Student: A leucine in one of the target's loops lies against both chains of this antibody Fv. The target is a HicB family antitoxin, or possibly one domain of it, from a type II toxin-antitoxin system of Ligilactobacillus salivarius.

Target sequence: MQEVMSYRGYKGTIEYSLEDNVLHGEVLGIRSLLSYEGNTLQELKDDFEDTIDDYFECCKNHNMTPEKPYKQNIVINLEPDL

Starting antibody: VH: DVQLQESGPSLVKPSQTLSLTCSVTGDSSTSPLSSWIRKFPGNRLEYMGYVYYDGDTAYNPSLKSRISITRDTSKNQYYLDLNSVTTEDTATYYCANGSLRYWGQGTLVTVSA VL: DIVLTQSPATLSVTPGNSVSLSCRASQSLARFVHWYQQKSHESPRLLIKAARSNVSGIPSRFSGSGSGTDFTLSINSVETEDFGMYFCQQAFNVPFTFGGGTKLEIK

Backbone model:
């Protein structure tokens, strides 16, 4: 569960919530706060990909270029330098 | 799961800096972004900004000259500084994760002479 | 800033009846609108994410609909624990603005 998902050049985290019994995550490296969730890994992956597709459509509707991720792999390698 | 808790003074005088701490417990290895939100009297919510794991920030433009959000990864804490407060900054302050799935309990800060 | 306009500001309802709360965005948001419940002296609680997706652990009487600029939160058969404030919020563009809220109160 520490690997990230990738789709269309975007990475997304995989996290499990014990309290809610659900897989969830966030798209990395952009200023928009895009999250997704699913009850299975396949559902999570589908929701992640749908989220990215919707992000592109939303950017198009705002006449904006989708932001390219500026951070990669930061979450799965959380051994921060201080 | 992630738990968040705000701490800091409940009373601040005008023109001073409001300083709050958010302490995070639980697994935060996959959620690198931390947010501050405040709720004014009258039930209006305002997103204040966030800090990324590496210190990058994004602030509400209405606050950008007064706000600083920072973090200490070794303590699993992040901090809000709001400079030059007025009575209009009286609010309940919340910290939350980036997706706003997990919120702290909130702390009321009153700005009064 | 993207403005979210919630209506009505206050909604009085007898428990057992159903209600719908409106959130309208000043710009198209696809499905990047979330709904929160906040009861007195509590923190906001995420109810509905991405306009329509129920959050695990939230009663099935809560549902969301809409896309683009018009979003609705529906509560089937309101229960007494449902009274409080309801907020919509957009997470597409900074600042991630909230609506002004709808107060749900007992009639």
């Amino acid at each position: 569960m520490q690997e990230v998902m990738s789709y269309r050049g975007y990475k997304g985290t995989i996290e499990y919530s014990l309290e809610d019994n659900v897989l969830h995550g966030e798209v990395l490296g952009i200023r928009s706060l895009l999250s997704y969730e699913g009850n299975t890994l396949q559902e999570l992956k589908d929701d992640f990909e749908d989220t990215i597709d919707d992000y592109f459509e939303c950017c198009k509707n705002h006449n904006m270029t989708p932001e390219k991720p500026y951070k990669q792999n930061i979450v799965i390698n959380l051994e921060p330098d201080l | 799961d992630v738990q968040l808790q705000e701490s800091g003074p409940s009373l601040v005088k005008p023109s001073q800096t409001l300083s709050l701490t958010c302490s995070v417990t639980g697994d935060s290895s996959t959620s690198p972004l931390s947010s501050w939100i405040r709720k004014f009297p009258g039930n209006r919510l305002e997103y204040m900004g966030y800090v990324y794991y590496d210190g990058d920030t994004a602030y509400n433009p209405s606050l950008k000259s007064r706000i600083s959000i920072t973090r200490d990864t070794s303590k699993n804490q992040y901090y809000l500084d709001l400079n030059s407060v007025t009575t209009e900054d009286t609010a309940t302050y919340y910290c939350a994760n980036g997706s706003l799935r997990y919120w702290g309990q909130g702390t009321l800060v009153t700005v009064s002479a | 800033d993207i403005v979210l306009t919630q209506s009505p500001a206050t909604l009085s309802v007898t428990p057992g009846n159903s209600v719908s709360l409106s959130c309208r965005a000043s710009q198209s948001l696809a499905r990047f609108v979330h709904w929160y419940q906040q009861k007195s002296h509590e923190s906001p609680r995420l109810l509905i994410k991405a306009a329509r997706s129920n959050v695990s652990g939230i009663p099935s009487r809560f549902s969301g609909s809409g896309s683009g600029t018009d979003f609705t939160l529906s509560i089937n058969s309101v229960e007494t624990e449902d009274f409080g404030m309801y907020f919509c919020q957009q997470a597409f563009n900074v600042p991630f603005t909230f609506g002004g809220g709808t107060k749900l109160e007992i009639k």

Tutor: That is target L33, numbering sequentially along each chain rather than by an antibody scheme. Every structure here, and every verdict on binding, is computed rather than measured. Each design is compared with the best so far, the reference.

Student: I'm thinking about light-chain N to V at position 93, in CDR-L3, where the asparagine makes no lasting target contact. Worth it?

Tutor: Not for binding; no change is expected. The valine reaches target M64, but that nonpolar contact apparently adds little. The starting antibody remains the reference.

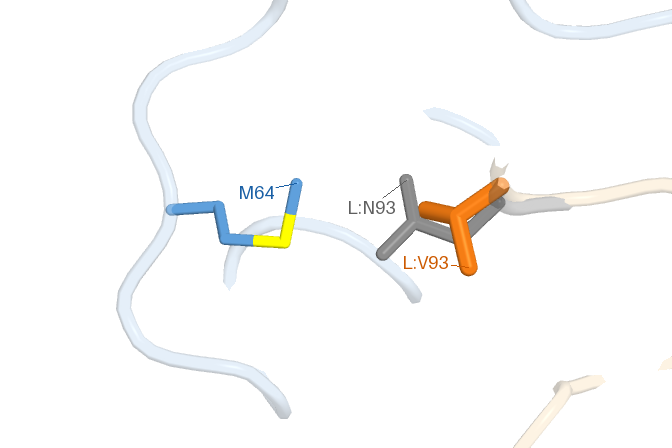
Light-chain N to V at position 93 near target M64, with the old side chain gray, the new one orange and target residues blue. Throughout, dashed lines are the polar contacts of just the one model drawn; a bond that most other predictions lack is treated as absent in the text.

Student: Heavy-chain T30, in CDR-H1, hydrogen-bonds to target E15 and rests against it. Does T to S at position 30 compromise binding?

Tutor: No, it is predicted to match the reference, which stays. Serine only grazes target E15 and L78, so the hydrogen bond seems dispensable.

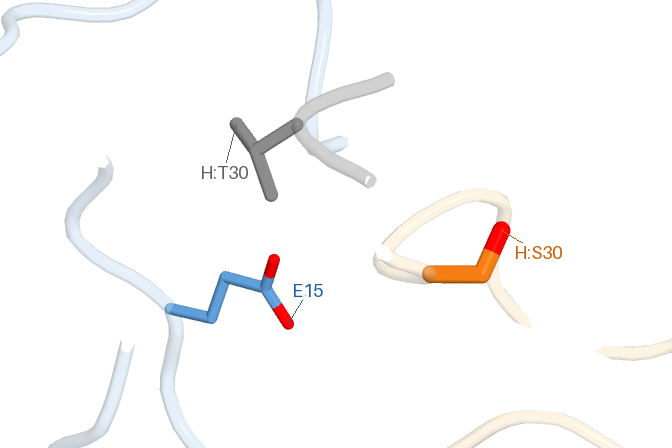
Heavy-chain T to S at position 30 beside target E15, with the old binder overlaid on the new pose.

Student: Neighbouring S29 has no stable contact. Would ordering heavy-chain S to Y at position 29 give me a better binder?

Tutor: No, an equivalent one by prediction, so we leave it. The ring meets target L78 and P80, near the chain's end, which may be too mobile to offer much grip.

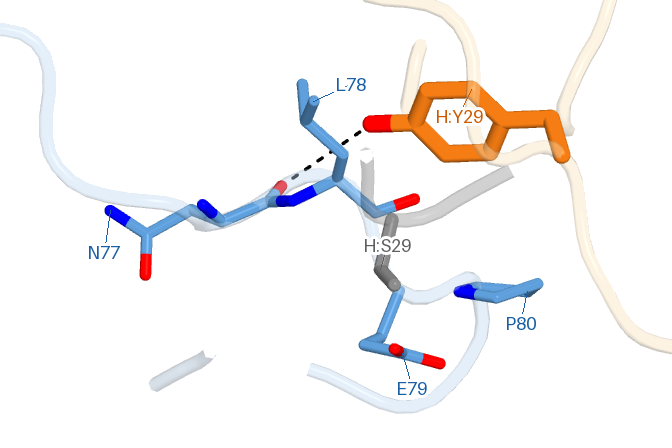
Heavy-chain S to Y at position 29 near target L78 and P80, with the old binder overlaid on the new pose.

Student: What about combining heavy-chain Y to F at position 53, heavy-chain A to V at position 58 and light-chain A to D at position 30? The old residues respectively touch target I74, skim R31 and touch C58. Worth it?

Tutor: Probably, yes. A gain is predicted, and this becomes the reference. Those contacts persist, although light-chain D30 now sits near the like-charged target D54. Heavy-chain Y50 gains a hydrogen bond to the target R31 backbone, while light-chain R31 loses its salt bridge to target D47. The new bond may help, but this design cannot credit any single mutation.

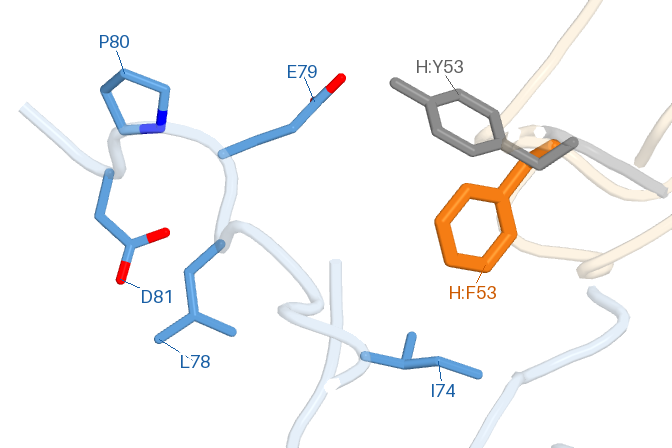
Heavy-chain Y to F at position 53, with target I74 and L78 to D81.

Student: Heavy-chain Y52, in CDR-H2, hydrogen-bonds to the target G29 backbone and touches K71 and I74. Does Y to F at position 52 compromise binding?

Tutor: No, the prediction is level, and the reference stands. Phenylalanine gives up the bond, keeps K71 and I74 and adds target L28. Nonpolar contact may compensate for the missing hydroxyl.

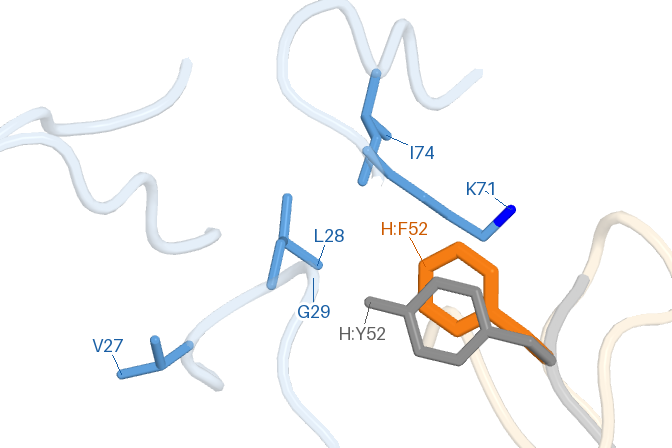
Heavy-chain Y to F at position 52, with target L28, G29, K71 and I74.

Student: Heavy-chain F53 lies against target I74. Would going back, F to Y at position 53, give me a better binder?

Tutor: No, an equivalent one is expected, so F53 stays. Tyrosine touches I74 too. This suggests the earlier gain comes from heavy-chain V58, light-chain D30 or both.

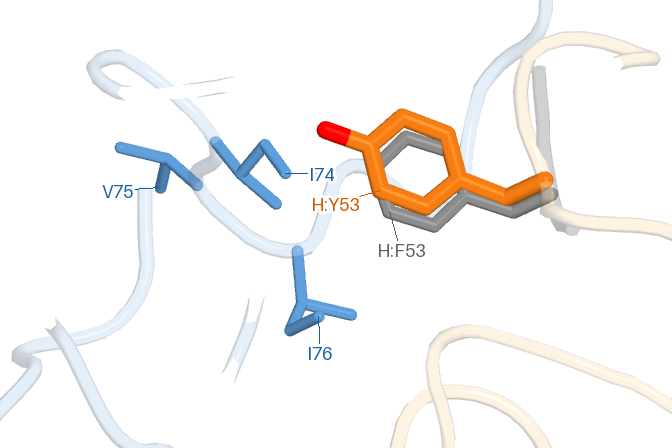
Heavy-chain F to Y at position 53, with target I74, V75 and I76.

Student: Heavy-chain L33, in CDR-H1, touches the target's own L33. Is L to Y at position 33 worth it?

Tutor: Probably, yes. Binding is predicted to improve, making this the new reference. Tyrosine keeps the leucine contact and hydrogen-bonds to the backbone of target V27, G29 and I30. Heavy-chain G98 and S99 also gain hydrogen bonds to target E26, though heavy-chain D56 loses its salt bridge to target K71. Tyrosine probably suits this spot because its ring covers a nonpolar side chain while its hydroxyl reaches the loop's polar backbone.

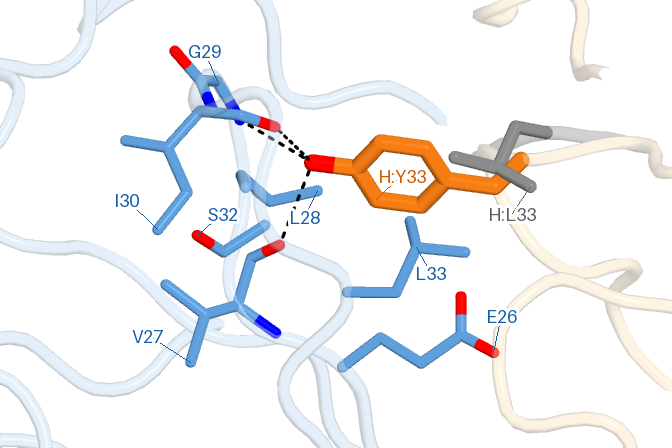
Heavy-chain L to Y at position 33, with target V27, G29, I30 and L33.

Student: Take heavy-chain R to Y at position 101, with light-chain S to I at position 56 and F to E at position 96. The arginine forms salt bridges with target D20 and E37 and touches H24. The serine hydrogen-bonds with target D20 and E37 and touches V22, and the phenylalanine meets target L33. Does this compromise binding?

Tutor: Yes, severely, according to the prediction, so we keep the reference. No reliable pose emerges, leaving the new contacts unknown. Removing a positive charge and a hydroxyl from an acidic patch could hurt, as could putting a carboxylate beside a leucine, but the blame cannot be divided.

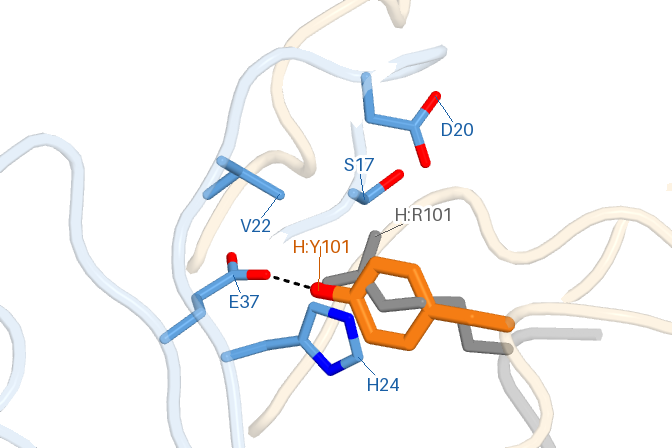
Heavy-chain R to Y at position 101, with target D20, H24 and E37.

Student: In this reference, heavy-chain Y52 bonds to the target G29 backbone and touches G29 and Y70. Would Y to F at position 52 give me a better binder now?

Tutor: No, the modelled binding is about equal, and tyrosine stays. The ring meets target L28 and I74 instead, apparently another even trade.

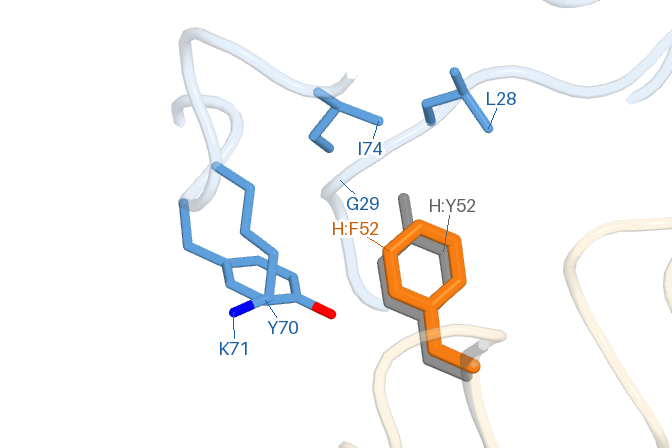
Heavy-chain Y to F at position 52, with target L28, G29, Y70 and I74.

Student: Heavy-chain S28, in CDR-H1, only brushes target Y16. Is S to N at position 28 worth it?

Tutor: Not for binding; no change is predicted, so the reference holds. Asparagine just brushes target E15, and both side chains seem too peripheral to matter.

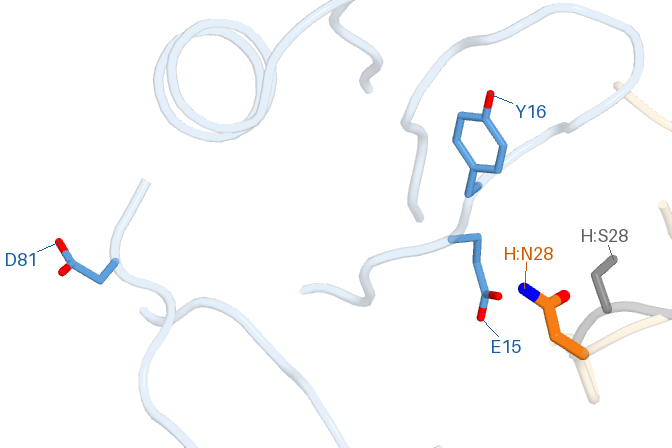
Heavy-chain S to N at position 28, near target E15 and Y16.

Student: Consider heavy-chain Y to L at position 33, with light-chain V to L at position 55 and F to K at position 96. The tyrosine bonds to the target's loop backbone, the valine grazes target E37, and both aromatics touch target L33. Does that compromise binding?

Tutor: Yes, a large loss is predicted, and the reference stands. The new heavy-chain leucine and light-chain lysine still touch target L33, and light-chain L55 grazes E37, but the tyrosine's hydrogen bonds vanish. Undoing that earlier gain probably contributes. A charge at light-chain 96 is also suspect, as it features in both large losses so far, though never alone.

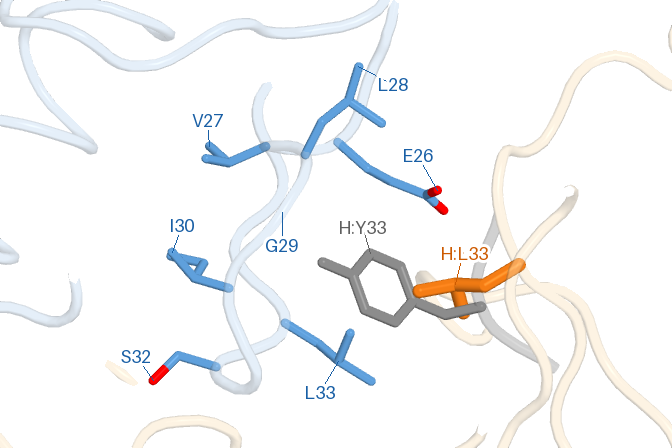
Heavy-chain Y to L at position 33, with target V27, G29, I30 and L33.

Student: Heavy-chain Y50, in CDR-H2, bonds to the target R31 backbone and lies against target L33. Would ordering Y to Q at position 50 give me a better binder?

Tutor: No, a far worse one is predicted, so Y50 stays. Glutamine holds no lasting contact, and heavy-chain Y33 loses its bonds to target V27, G29 and I30 as well. The ring at 50 probably both covers the leucine and keeps the loop aligned with Y33.

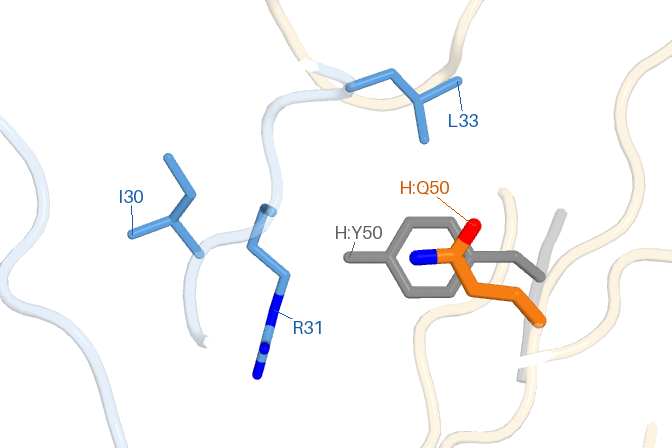
Heavy-chain Y to Q at position 50, with target I30, R31 and L33.

Student: Heavy-chain F53 now rests on target I76. Is F to L at position 53 worth it?

Tutor: Probably, yes. A gain is expected, and this becomes the reference. Leucine also touches I76. Elsewhere, light-chain F96 picks up target S32, and heavy-chain G98 loses its bond to target E26. A smaller aliphatic side chain may fit better than either ring, but the contacts do not really explain the gain.

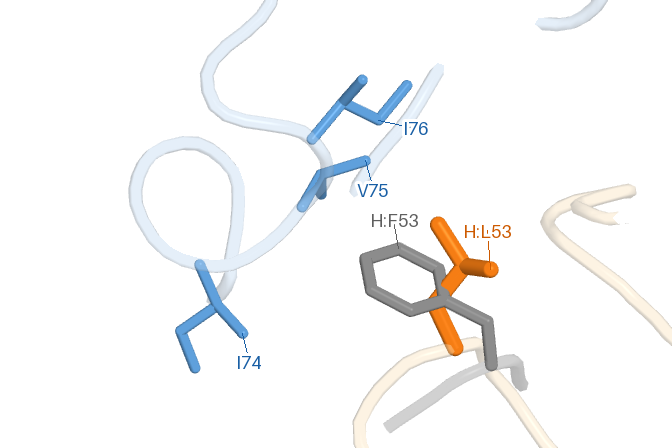
Heavy-chain F to L at position 53, with target I74, V75 and I76.

Student: Light-chain N93 now skims target M64. Does N to V at position 93 compromise binding here?

Tutor: No, predicted binding matches the reference, which we keep. Valine only brushes target H62 and M64, again suggesting a marginal position.

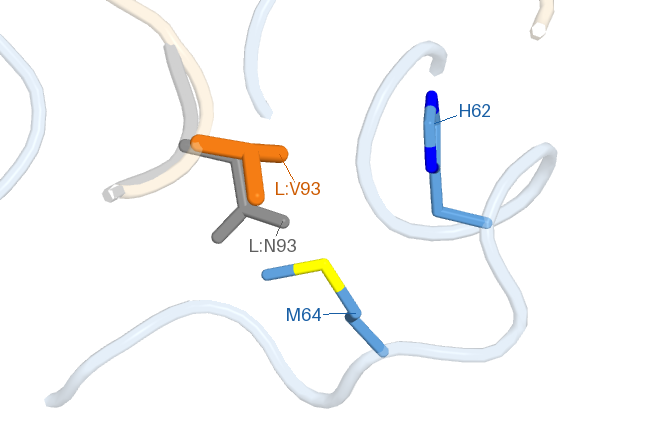
Light-chain N to V at position 93, near target H62 and M64.

Student: With leucine next door, heavy-chain Y52 bonds to the target G29 backbone and touches K71. Would Y to F at position 52 give me a better binder?

Tutor: No, an equivalent one is predicted, and Y52 remains. Phenylalanine keeps K71 and exchanges the bond for contact with target L28, so the hydroxyl again looks optional.

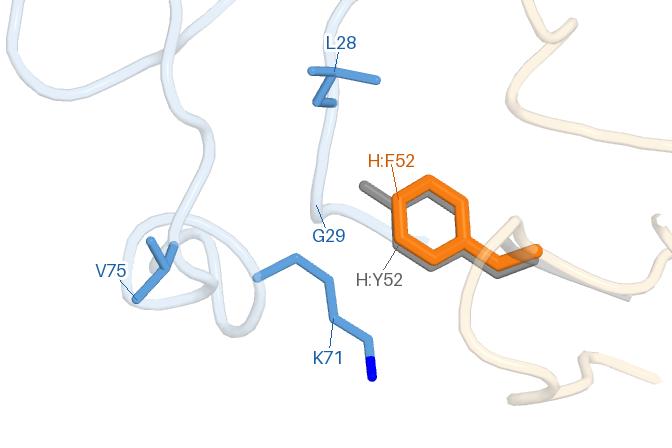
Heavy-chain Y to F at position 52, with target L28, G29 and K71.

Student: Which design is best overall?

Tutor: The one carrying heavy-chain Y33, L53 and V58 with light-chain D30. It is predicted to bind far better than the start, with a confidently modelled interface.

Final antibody: VH: DVQLQESGPSLVKPSQTLSLTCSVTGDSSTSPYSSWIRKFPGNRLEYMGYVYLDGDTVYNPSLKSRISITRDTSKNQYYLDLNSVTTEDTATYYCANGSLRYWGQGTLVTVSA VL: DIVLTQSPATLSVTPGNSVSLSCRASQSLDRFVHWYQQKSHESPRLLIKAARSNVSGIPSRFSGSGSGTDFTLSINSVETEDFGMYFCQQAFNVPFTFGGGTKLEIK

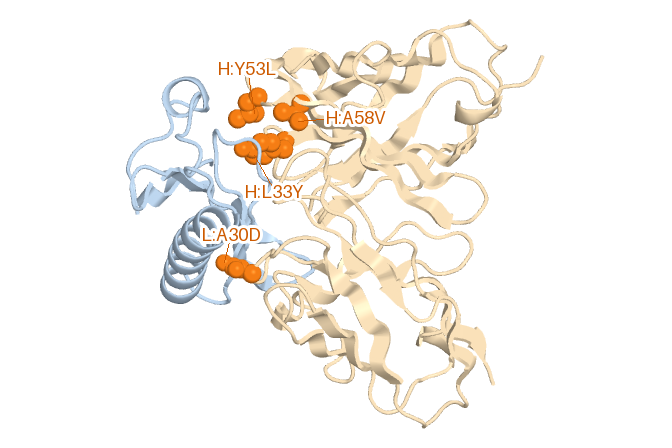
The whole final complex, with the target pale blue, the binder pale orange and side chains that differ from the start as orange spheres.

Student: So what does this target want from a binder?

Tutor: The predictions favor gripping the loop from target V27 to L33 with tyrosines at heavy-chain 33 and 50, whose rings cover the leucine while their hydroxyls bond to backbone. Light-chain A91 and F96 complete that surround. They also favor leucine at heavy-chain 53, against target I76, and the pairing of heavy-chain V58 with light-chain D30, whose separate contributions are unresolved.

In the final model, light-chain F32 and F92 lie against the target helix around Y55 and C58, and heavy-chain R101 pairs with target D20 and E37, though none is tested alone. Heavy-chain 52 accepts tyrosine or phenylalanine, and the mutations at heavy-chain 28 to 30 and light-chain 93 make little predicted difference. Avoid giving up either central tyrosine, and be wary of a charge at light-chain 96 or of stripping polar partners from the target's acidic patch.